The target is hisH, a subunit of imidazole glycerol phosphate synthase from Cyanidium caldarium: MKNIGIINCGMGNLHSVSNAISNIGFNPVIINASKDLVSFACSALVLPGVGSFDLAIDRLEKKNLIEPVKLWIQEDRPFVGICLGLQLLFEGSDEGSKPGLKIFNGYVSQFKHSLVKKVPHMGWNKLYFNRFNTIDNLVPHYFHYDLQPWAYFVHSYYIEPKDCYTFNTTSLTFYGKQKIVSSISYNNILATQFHPEKSGLFGLFILKRFLSSY

The starting binder is a 121-residue nanobody: EVQLVESGGGLVQAGGSLRLFCAASGFTFSSYAMAWLRQAPGKRREWVALITTGGSTDYADSVKDRFTISRDNAKNTVSLQMNSLKPEDTAIYFCAAEVWYEGNYVYTDYWGQGTQVTVSS

Folding the sequences together gives this model.
């Protein structure tokens, strides 16, 4: 049974992520320090996220996890970012003043009230897939039966990539008039704005397909 | 900036053939799946044919076995061979990159001005 490291970047939904990882046949382990990565011999990392951008960065700094996470990604080891964990991969956020992990070029922006009426974006919403990018292997079952996948969202900020050619945008979602990049992939990175751990069988299927490939 | 320029449209009799061309620039062409879309008067835009980066193809049921999509990564071009044309194929045809879809509806930020295909009976 493979160990999947769940990075504890603060308060939030670690229980839901741990349960999802267990339900799909992996052993979830909580990462509180860099030594935990070595001790547990993790085969993949999950960076879940709730709370503020700056608070998450501060907690990763206090736990000395910033550089180990960057190194993990630089070594092209399997990585999943969820919600805030997607956002932390970018340069920074309107939510705060701390720099992100700067894995990708771009910025995290607040929803514009001219484009949306309610903040946060909360609830189930549709995913528009690029059928021919790599994520297609993660949901072939639903496409073949004309199933329109829905995922659960809860966020007040969204990513605005600076260079769309640095990574593959694997899905889009529309909230009011705002187009949202709802998932991305790059090498061994999968990152979603939605919460696969709260998105039913579809969300579990995506995680299982991705984590089983390693 | 991404540019897609379609050509090869025109007027043709039912049962005839046309070949459409799309010249692409401003992005790494070989890294993206490409598609042909069409929009008939008063209808929503629909996908017609897709070709992956690896060359695999897929077609809408209405054009299957009549249309053939191909790409030339060295020339950054996509083409659509249209045979056995029917009046129902009358539409503006668009070349597209990064096509996203929900059911029968498609979305993309990148398509050209289109080229008119008119099939007369």
């Amino acid at each position: 049974m493979k160990n999947i490291g769940i990075i504890n970047c603060g308060m939030g939904n670690l229980h839901s992520v741990s349960n999802a990882i267990s339900n799909i046949g992996f052993n979830p382990v909580i990462i509180n320090a860099s030594k935990d990565l070595v001790s547990f011999a993790c085969s993949a990392l999950v960076l879940p996220g709730v709370g503020s951008f700056d608070l998450a960065i501060d907690r990763l700094e206090k736990k000395n996890l910033i550089e180990p996470v960057k190194l993990w990604i630089q070594e092209d080891r399997p990585f999943v970012g969820i919600c805030l964990g997607l956002q932390l991969l970018f340069e920074g956020s309107d939510e705060g003043s701390k720099p992100g992990l700067k894995i990708f070029n771009g910025y995290v922006s607040q929803f514009k009230h001219s484009l949306v009426k309610k903040v946060p974006h909360m609830g189930w919403n549709k995913l528009y897939f690029n059928r021919f990018n790599t994520i297609d292997n993660l949901v072939p079952h639903y496409f073949h039966y004309d199933l329109q996948p829905w995922a659960y969202f809860v966020h007040s900020y969204y990513i605005e990539p600076k260079d769309c050619y640095t990574f593959n945008t694997t899905s889009l979602t529309f909230y009011g008039k705002q187009k949202i990049v709802s998932s991305i992939s790059y090498n061994n990175i999968l990152a979603t704005q939605f919460h696969p751990e709260k998105s039913g069988l579809f969300g579990l299927f995506i995680l299982k397909r991705f984590l089983s490939s390693y | 900036e991404v540019q897609l320029v379609e050509s090869g449209g025109g007027l043709v009799q039912a049962g005839g053939s046309l070949r459409l061309f799309c010249a692409a620039s401003g992005f790494t062409f070989s890294s993206y799946a490409m598609a042909w879309l069409r929009q008939a008067p008063g209808k929503r835009r629909e996908w017609v044919a897709l070709i992956t980066t690896g060359g695999s193809t897929d077609y809408a049921d209405s054009v299957k076995d009549r249309f053939t999509i191909s790409r030339d990564n060295a020339k950054n071009t996509v083409s659509l061979q249209m045979n056995s044309l029917k009046p129902e194929d009358t539409a503006i045809y668009f070349c597209a990159a990064e096509v996203w879809y929900e059911g029968n509806y498609v979305y993309t930020d990148y398509w050209g001005q289109g080229t008119q295909v008119t099939v007369s009976s």

The site on hisH includes strand residues Lys126 to Phe129 and Thr169 to Leu172, and a loop from Asn130 to Asn133. Numbering is sequential along each chain, not by an antibody scheme. All structures and effects on binding here come from computation, not experiment.

Round 1 makes D58E+Y101F, in the binder's CDR2 and CDR3 loops. The starting design has no reliable pose, so the old residues have no assignable contacts. The variant shows equally poor predicted binding and is dropped.

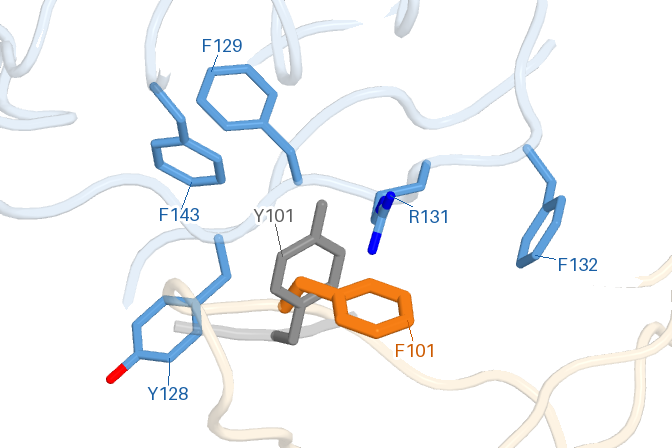
Y101F is shown near target Phe129, Arg131 and Phe143, with the old side chain gray, the new one orange and target residues blue. These views use one predicted model apiece and draw its polar contacts as dashes; only those that persist from model to model count as bonds in the text.

Round 2 tries T52N+S56E+N104S, in the same two loops, again without known contacts. The calculations indicate that complex formation is no more favorable, and the starting design stays.

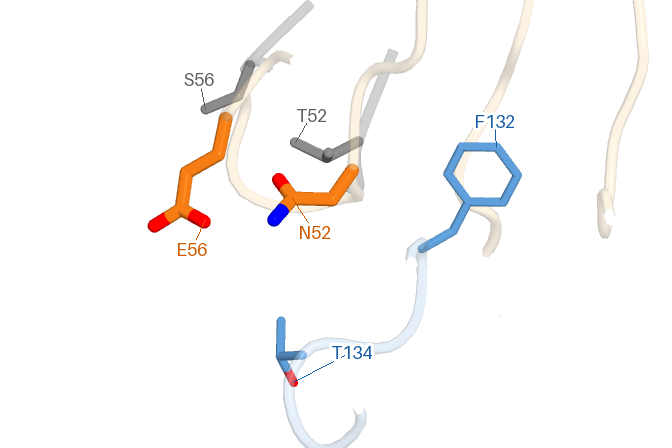
T52N+S56E is shown with target Phe132 and Thr134.

Round 3 confines itself to CDR3 with E102T+N104S+V106I, removing a negative charge, shortening a polar side chain and enlarging a hydrophobic one. The change is neutral for predicted binding and the pose remains uncertain, but this variant is carried forward as the best design so far.

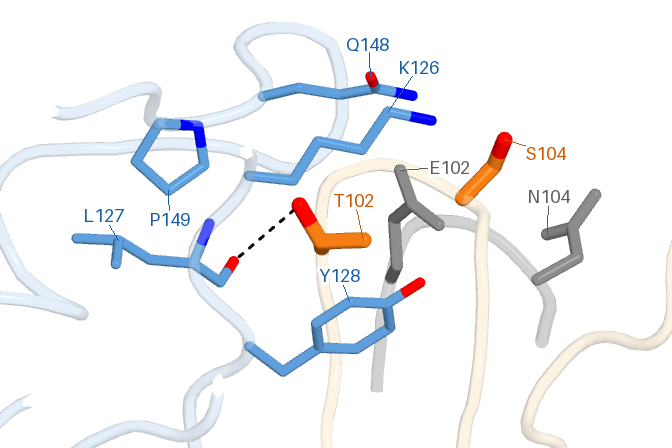
E102T+N104S is shown with target Lys126, Leu127, Tyr128 and Gln148.

Round 4 makes L50M+T52N, at CDR2 positions with no established partners. The variant shows improved predicted binding and is kept. A credible pose emerges, with Met50 against target Arg131 and Phe132, and Asn52 also on Phe132. Flexible methionine may mold around these large side chains better than branched leucine, though neither substitution is tested alone.

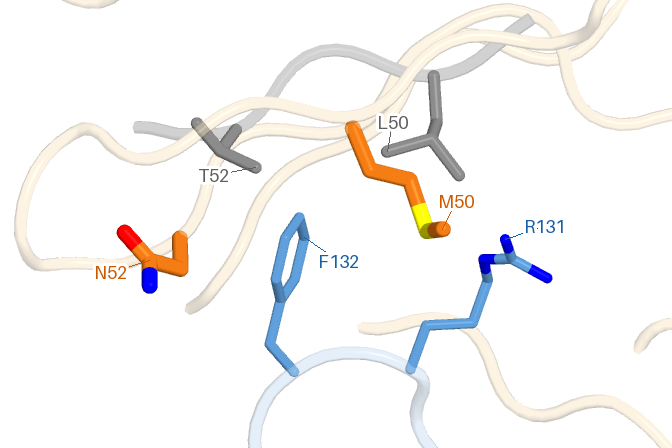
L50M+T52N is shown with target Arg131 and Phe132.

Round 5 tries M50W+T57M+D58Q+W100I. Met50 lies against target Arg131 and Phe132, Thr57 grazes Phe132, and Asp58 touches that ring while forming a salt bridge with Arg131. Trp100 covers target Tyr128, Phe129, Asn130, Thr169 and Leu172. The calculations indicate that this set strongly disfavors complex formation, and it is discarded. The binder no longer has a dependable pose. Losing the broad tryptophan ring, losing the charge pair or crowding position 50 could each be responsible.

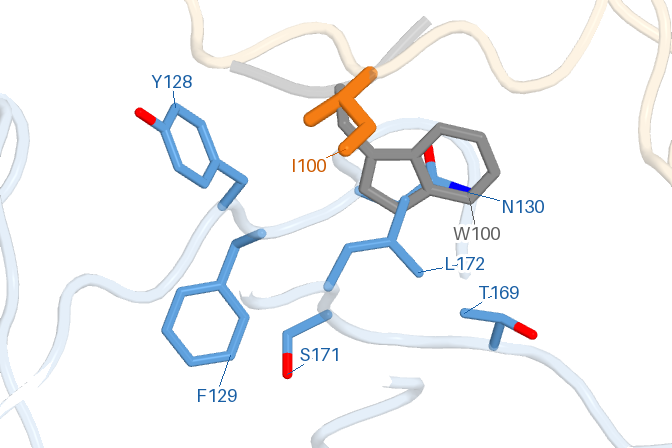
W100I is shown with target Tyr128, Phe129, Asn130 and Leu172.

Round 6 makes A33V+S56E, in CDR1 and CDR2, where both old residues only brush target Phe132. In this binder the pair is neutral for predicted binding and is not kept. Val33 rests more fully on Phe132, apparently to little effect, while Glu56 stays at the margin.

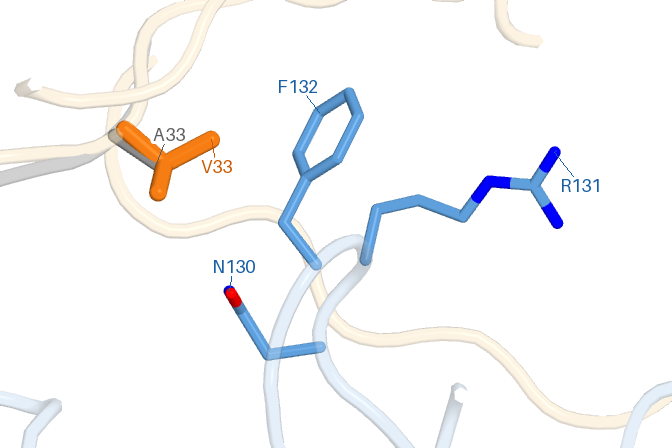
A33V is shown with target Asn130, Arg131 and Phe132.

Round 7 combines Y32H+A33F+S56E+Y101F+I106F. Tyr32 grazes target Tyr165, Ala33 and Ser56 graze Phe132, and Ile106 has no lasting partner. Tyr101 leans on target Arg131 and shares a backbone hydrogen bond with Phe129. The variant shows better predicted binding and becomes the best design so far.

Phe33 now spans target Asn130, Phe132 and Asn133, and Glu56 meets Phe132. Phe101 keeps the tyrosine's contacts and adds target Phe143, while His32 and Phe106 gain nothing. The added aromatic packing plausibly outweighs the loss of Val99's backbone hydrogen bond to target Asn130 and of Tyr107's contact with target Leu172, but no single substitution can be credited.

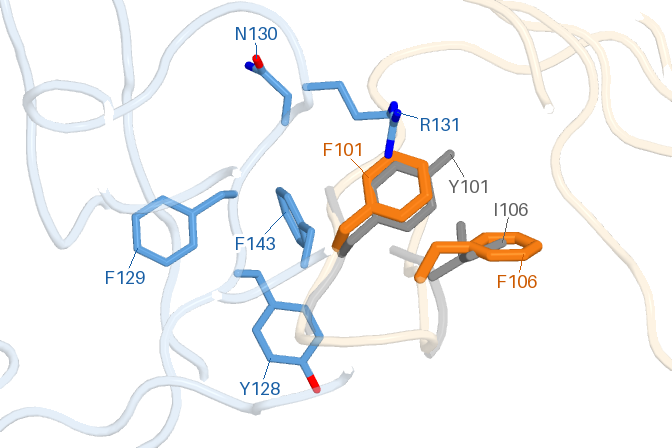
Y101F+I106F is shown with target Tyr128, Phe129, Arg131 and Phe143.

Round 8 makes A97T+Y105E in CDR3. Ala97 has no persistent target contact, and Tyr105 only skims target Gln148. The calculations indicate that the pair strongly favors complex formation, and both are kept. Glu105 forms a salt bridge with target Lys126, and Val99 regains its bond to Asn130. An acid suits the neighboring lysine, while Thr97, still away from the target, may help indirectly by shaping the loop.

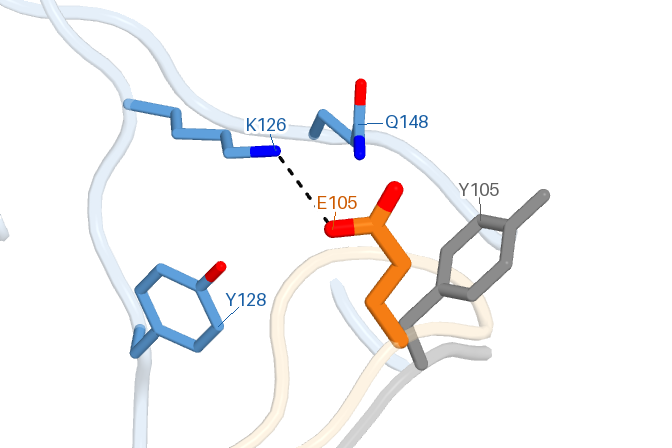
Y105E is shown with target Lys126, Tyr128 and Gln148.

Round 9 tries S31D+S104D, replacing CDR1 and CDR3 serines that make no sustained contact. The pair is a neutral change for predicted binding and is set aside. Asp31 reaches target Tyr165, Asp104 finds no partner, and Phe33 loses target Asn133, so small gains and losses may cancel.

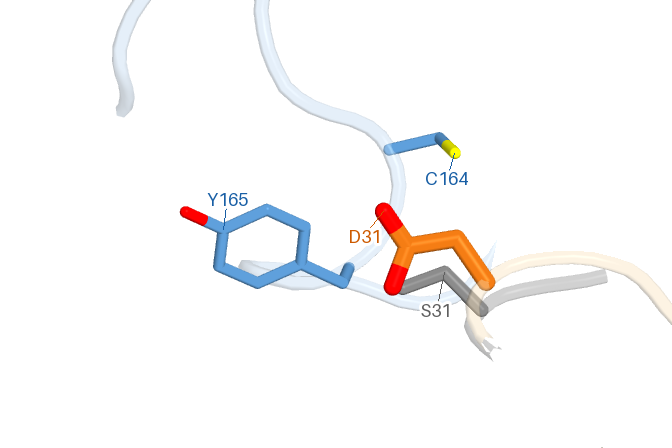
S31D is shown with target Cys164 and Tyr165.

Round 10 makes S31D+S104K+E105D, changing the same serines and the glutamate paired with target Lys126. The variant shows essentially unchanged predicted binding and is not adopted. Asp31 meets target Tyr165 and Lys104 meets target Asp146, but the shorter Asp105 loses the salt bridge. Either the new contacts compensate or the bridge matters less than it appears to.

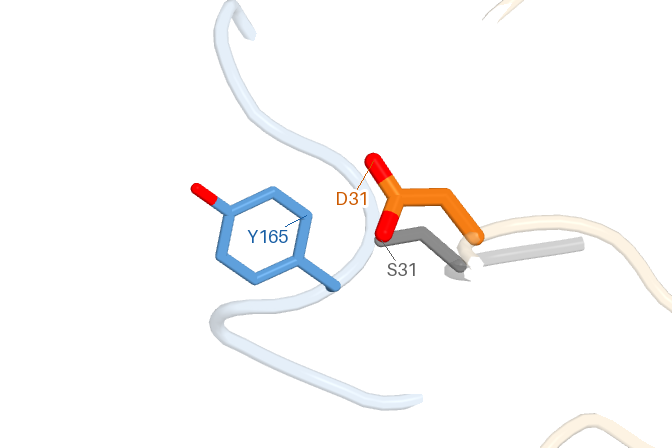
S31D is shown beside target Tyr165.

Round 11 tries S31D+S104D+E105D, again starting from the free serines and the bridging Glu105. The calculations indicate little effect on complex formation, so the best design so far stands. Asp31 touches target Tyr165, and neither CDR3 aspartate holds a contact. Losing the bridge is therefore tolerated even without Lys104, which suggests that an acid at 105 need not pair directly.

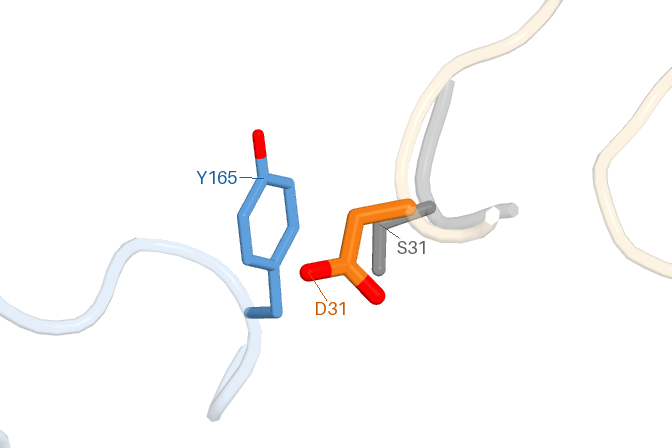
Target Tyr165 is drawn next to S31D.

Round 12 makes S31D+T97V, where neither old residue steadily touches the target. The pair is a setback for predicted binding and is rejected. Asp31 meets target Tyr165, Asp58 adds packing against Arg131, and Glu105 hydrogen-bonds to Gln148. However, Phe33 loses target Asn133 and Val99 loses its bond to Asn130. Since S31D appears in three neutral variants, T97V is the likelier cause. Valine resembles threonine in shape but lacks its hydroxyl, which may support the conformation of CDR3.

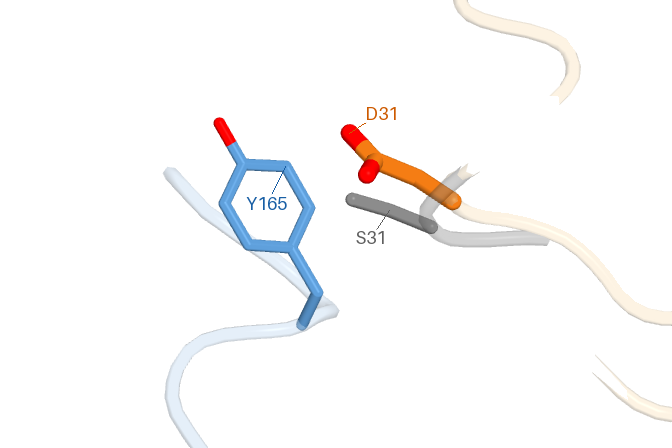
S31D is drawn with target Tyr165.

Round 13 makes V99I alone, at the residue whose backbone bonds to target Asn130. The variant shows slightly improved predicted binding and is kept. Ile99 makes the same bond, and Asp58 slips off target Phe132. These contacts do not explain the small gain.

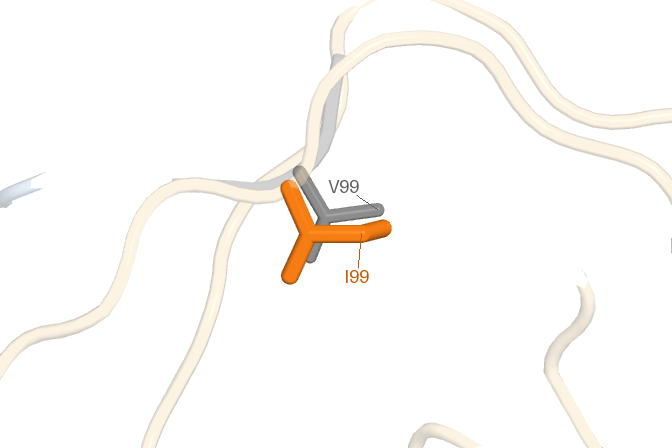
V99I is shown with no target residue near enough to draw.

Round 14 tries I99V+S104K. Ile99 holds the backbone bond, and Ser104 now lightly touches target Asp146. The calculations indicate that the pair is roughly neutral toward complex formation, and it is not kept. Val99 preserves the bond and Lys104 settles against Asp146, perhaps offsetting the small cost of giving up isoleucine.

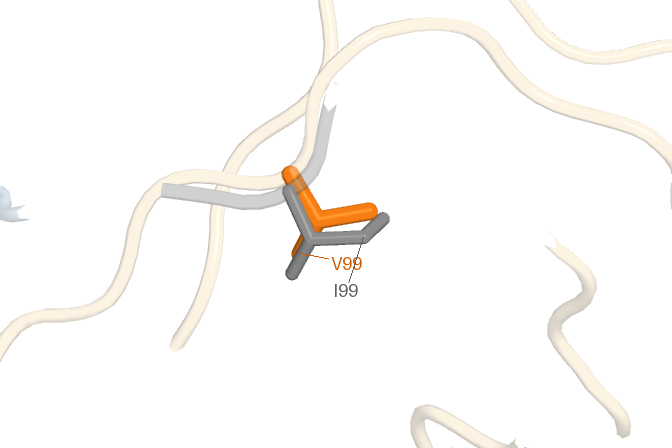
I99V is shown with no target residue in drawing range.

Round 15 makes E105Y, returning the partner of target Lys126 to its original identity. This substitution is a setback for predicted binding, so Glu105 stays. Tyr105 loses the salt bridge and merely skims target Gln148, while CDR1 shifts toward target Thr166 and Phe167, with Ser31 leaving Tyr165. Because aspartate is tolerated without a bridge, the preference at 105 may be for negative charge or less bulk.

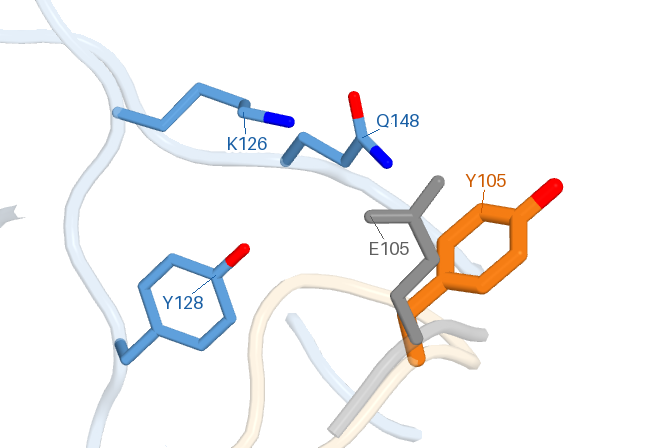
E105Y is shown with target Lys126, Tyr128 and Gln148.

Round 16 combines S31D+I99V+E105D. Ser31 now rests on target Tyr165, Ile99 bonds to Asn130, and Glu105 pairs with Lys126. The variant shows slightly reduced predicted binding and is dropped. Asp31 only brushes target Cys164 and Asp105 has no partner, while Val99 keeps the backbone bond and Asp58 regains Phe132. Undoing V99I could account for a loss this small, though the other substitutions may contribute.

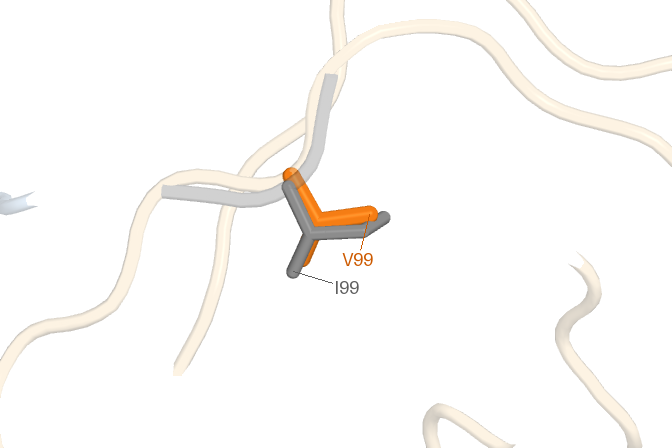
I99V is shown without target residues, as none lies close enough.

The best design overall comes from round 13. Its predicted binding is far better than the starting design's, with moderate confidence in the modelled interface. It carries Y32H+A33F+L50M+T52N+S56E+A97T+V99I+Y101F+E102T+N104S+Y105E+V106F.

Its sequence is: EVQLVESGGGLVQAGGSLRLFCAASGFTFSSHFMAWLRQAPGKRREWVAMINTGGETDYADSVKDRFTISRDNAKNTVSLQMNSLKPEDTAIYFCATEIWFTGSEFYTDYWGQGTQVTVSS

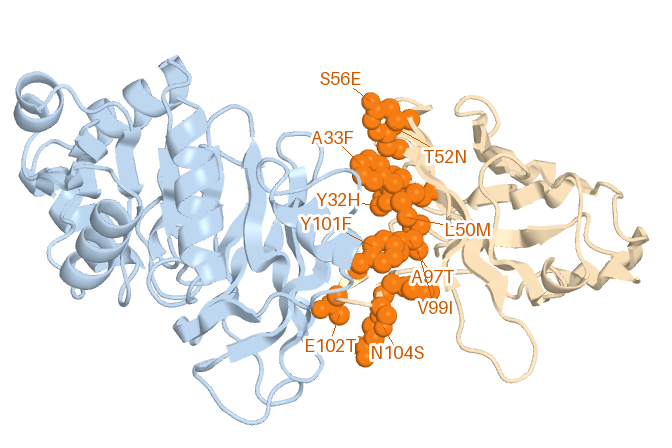
The final complex is shown with the target pale blue, the binder pale orange and side chains that differ from the start as orange spheres.

The predictions favor a binder that lays CDR3 along the hisH strands. Aromatic Trp100 and Tyr107 cover target Tyr128 and Leu172, and Phe101 reaches Arg131 and Phe143. Hydrogen bonds involving backbone atoms link Ile99, Phe101 and Thr102 to target Asn130, Phe129 and Leu127, respectively. Around target Phe132, the favored designs place an aromatic ring at 33, methionine at 50 and asparagine at 52, although these gains all come from combined substitutions.

Acidic residues complement the target's positive charges: Asp58 pairs with Arg131, Glu105 with Lys126, and Asp109 with Lys179. The predictions also lean toward threonine at 97 and, slightly, isoleucine at 99, while charges at 31 and 104 bring no clear benefit. They argue against tyrosine at 105, probably valine at 97, and changing Met50, Thr57, Asp58 and Trp100 together as in round 5.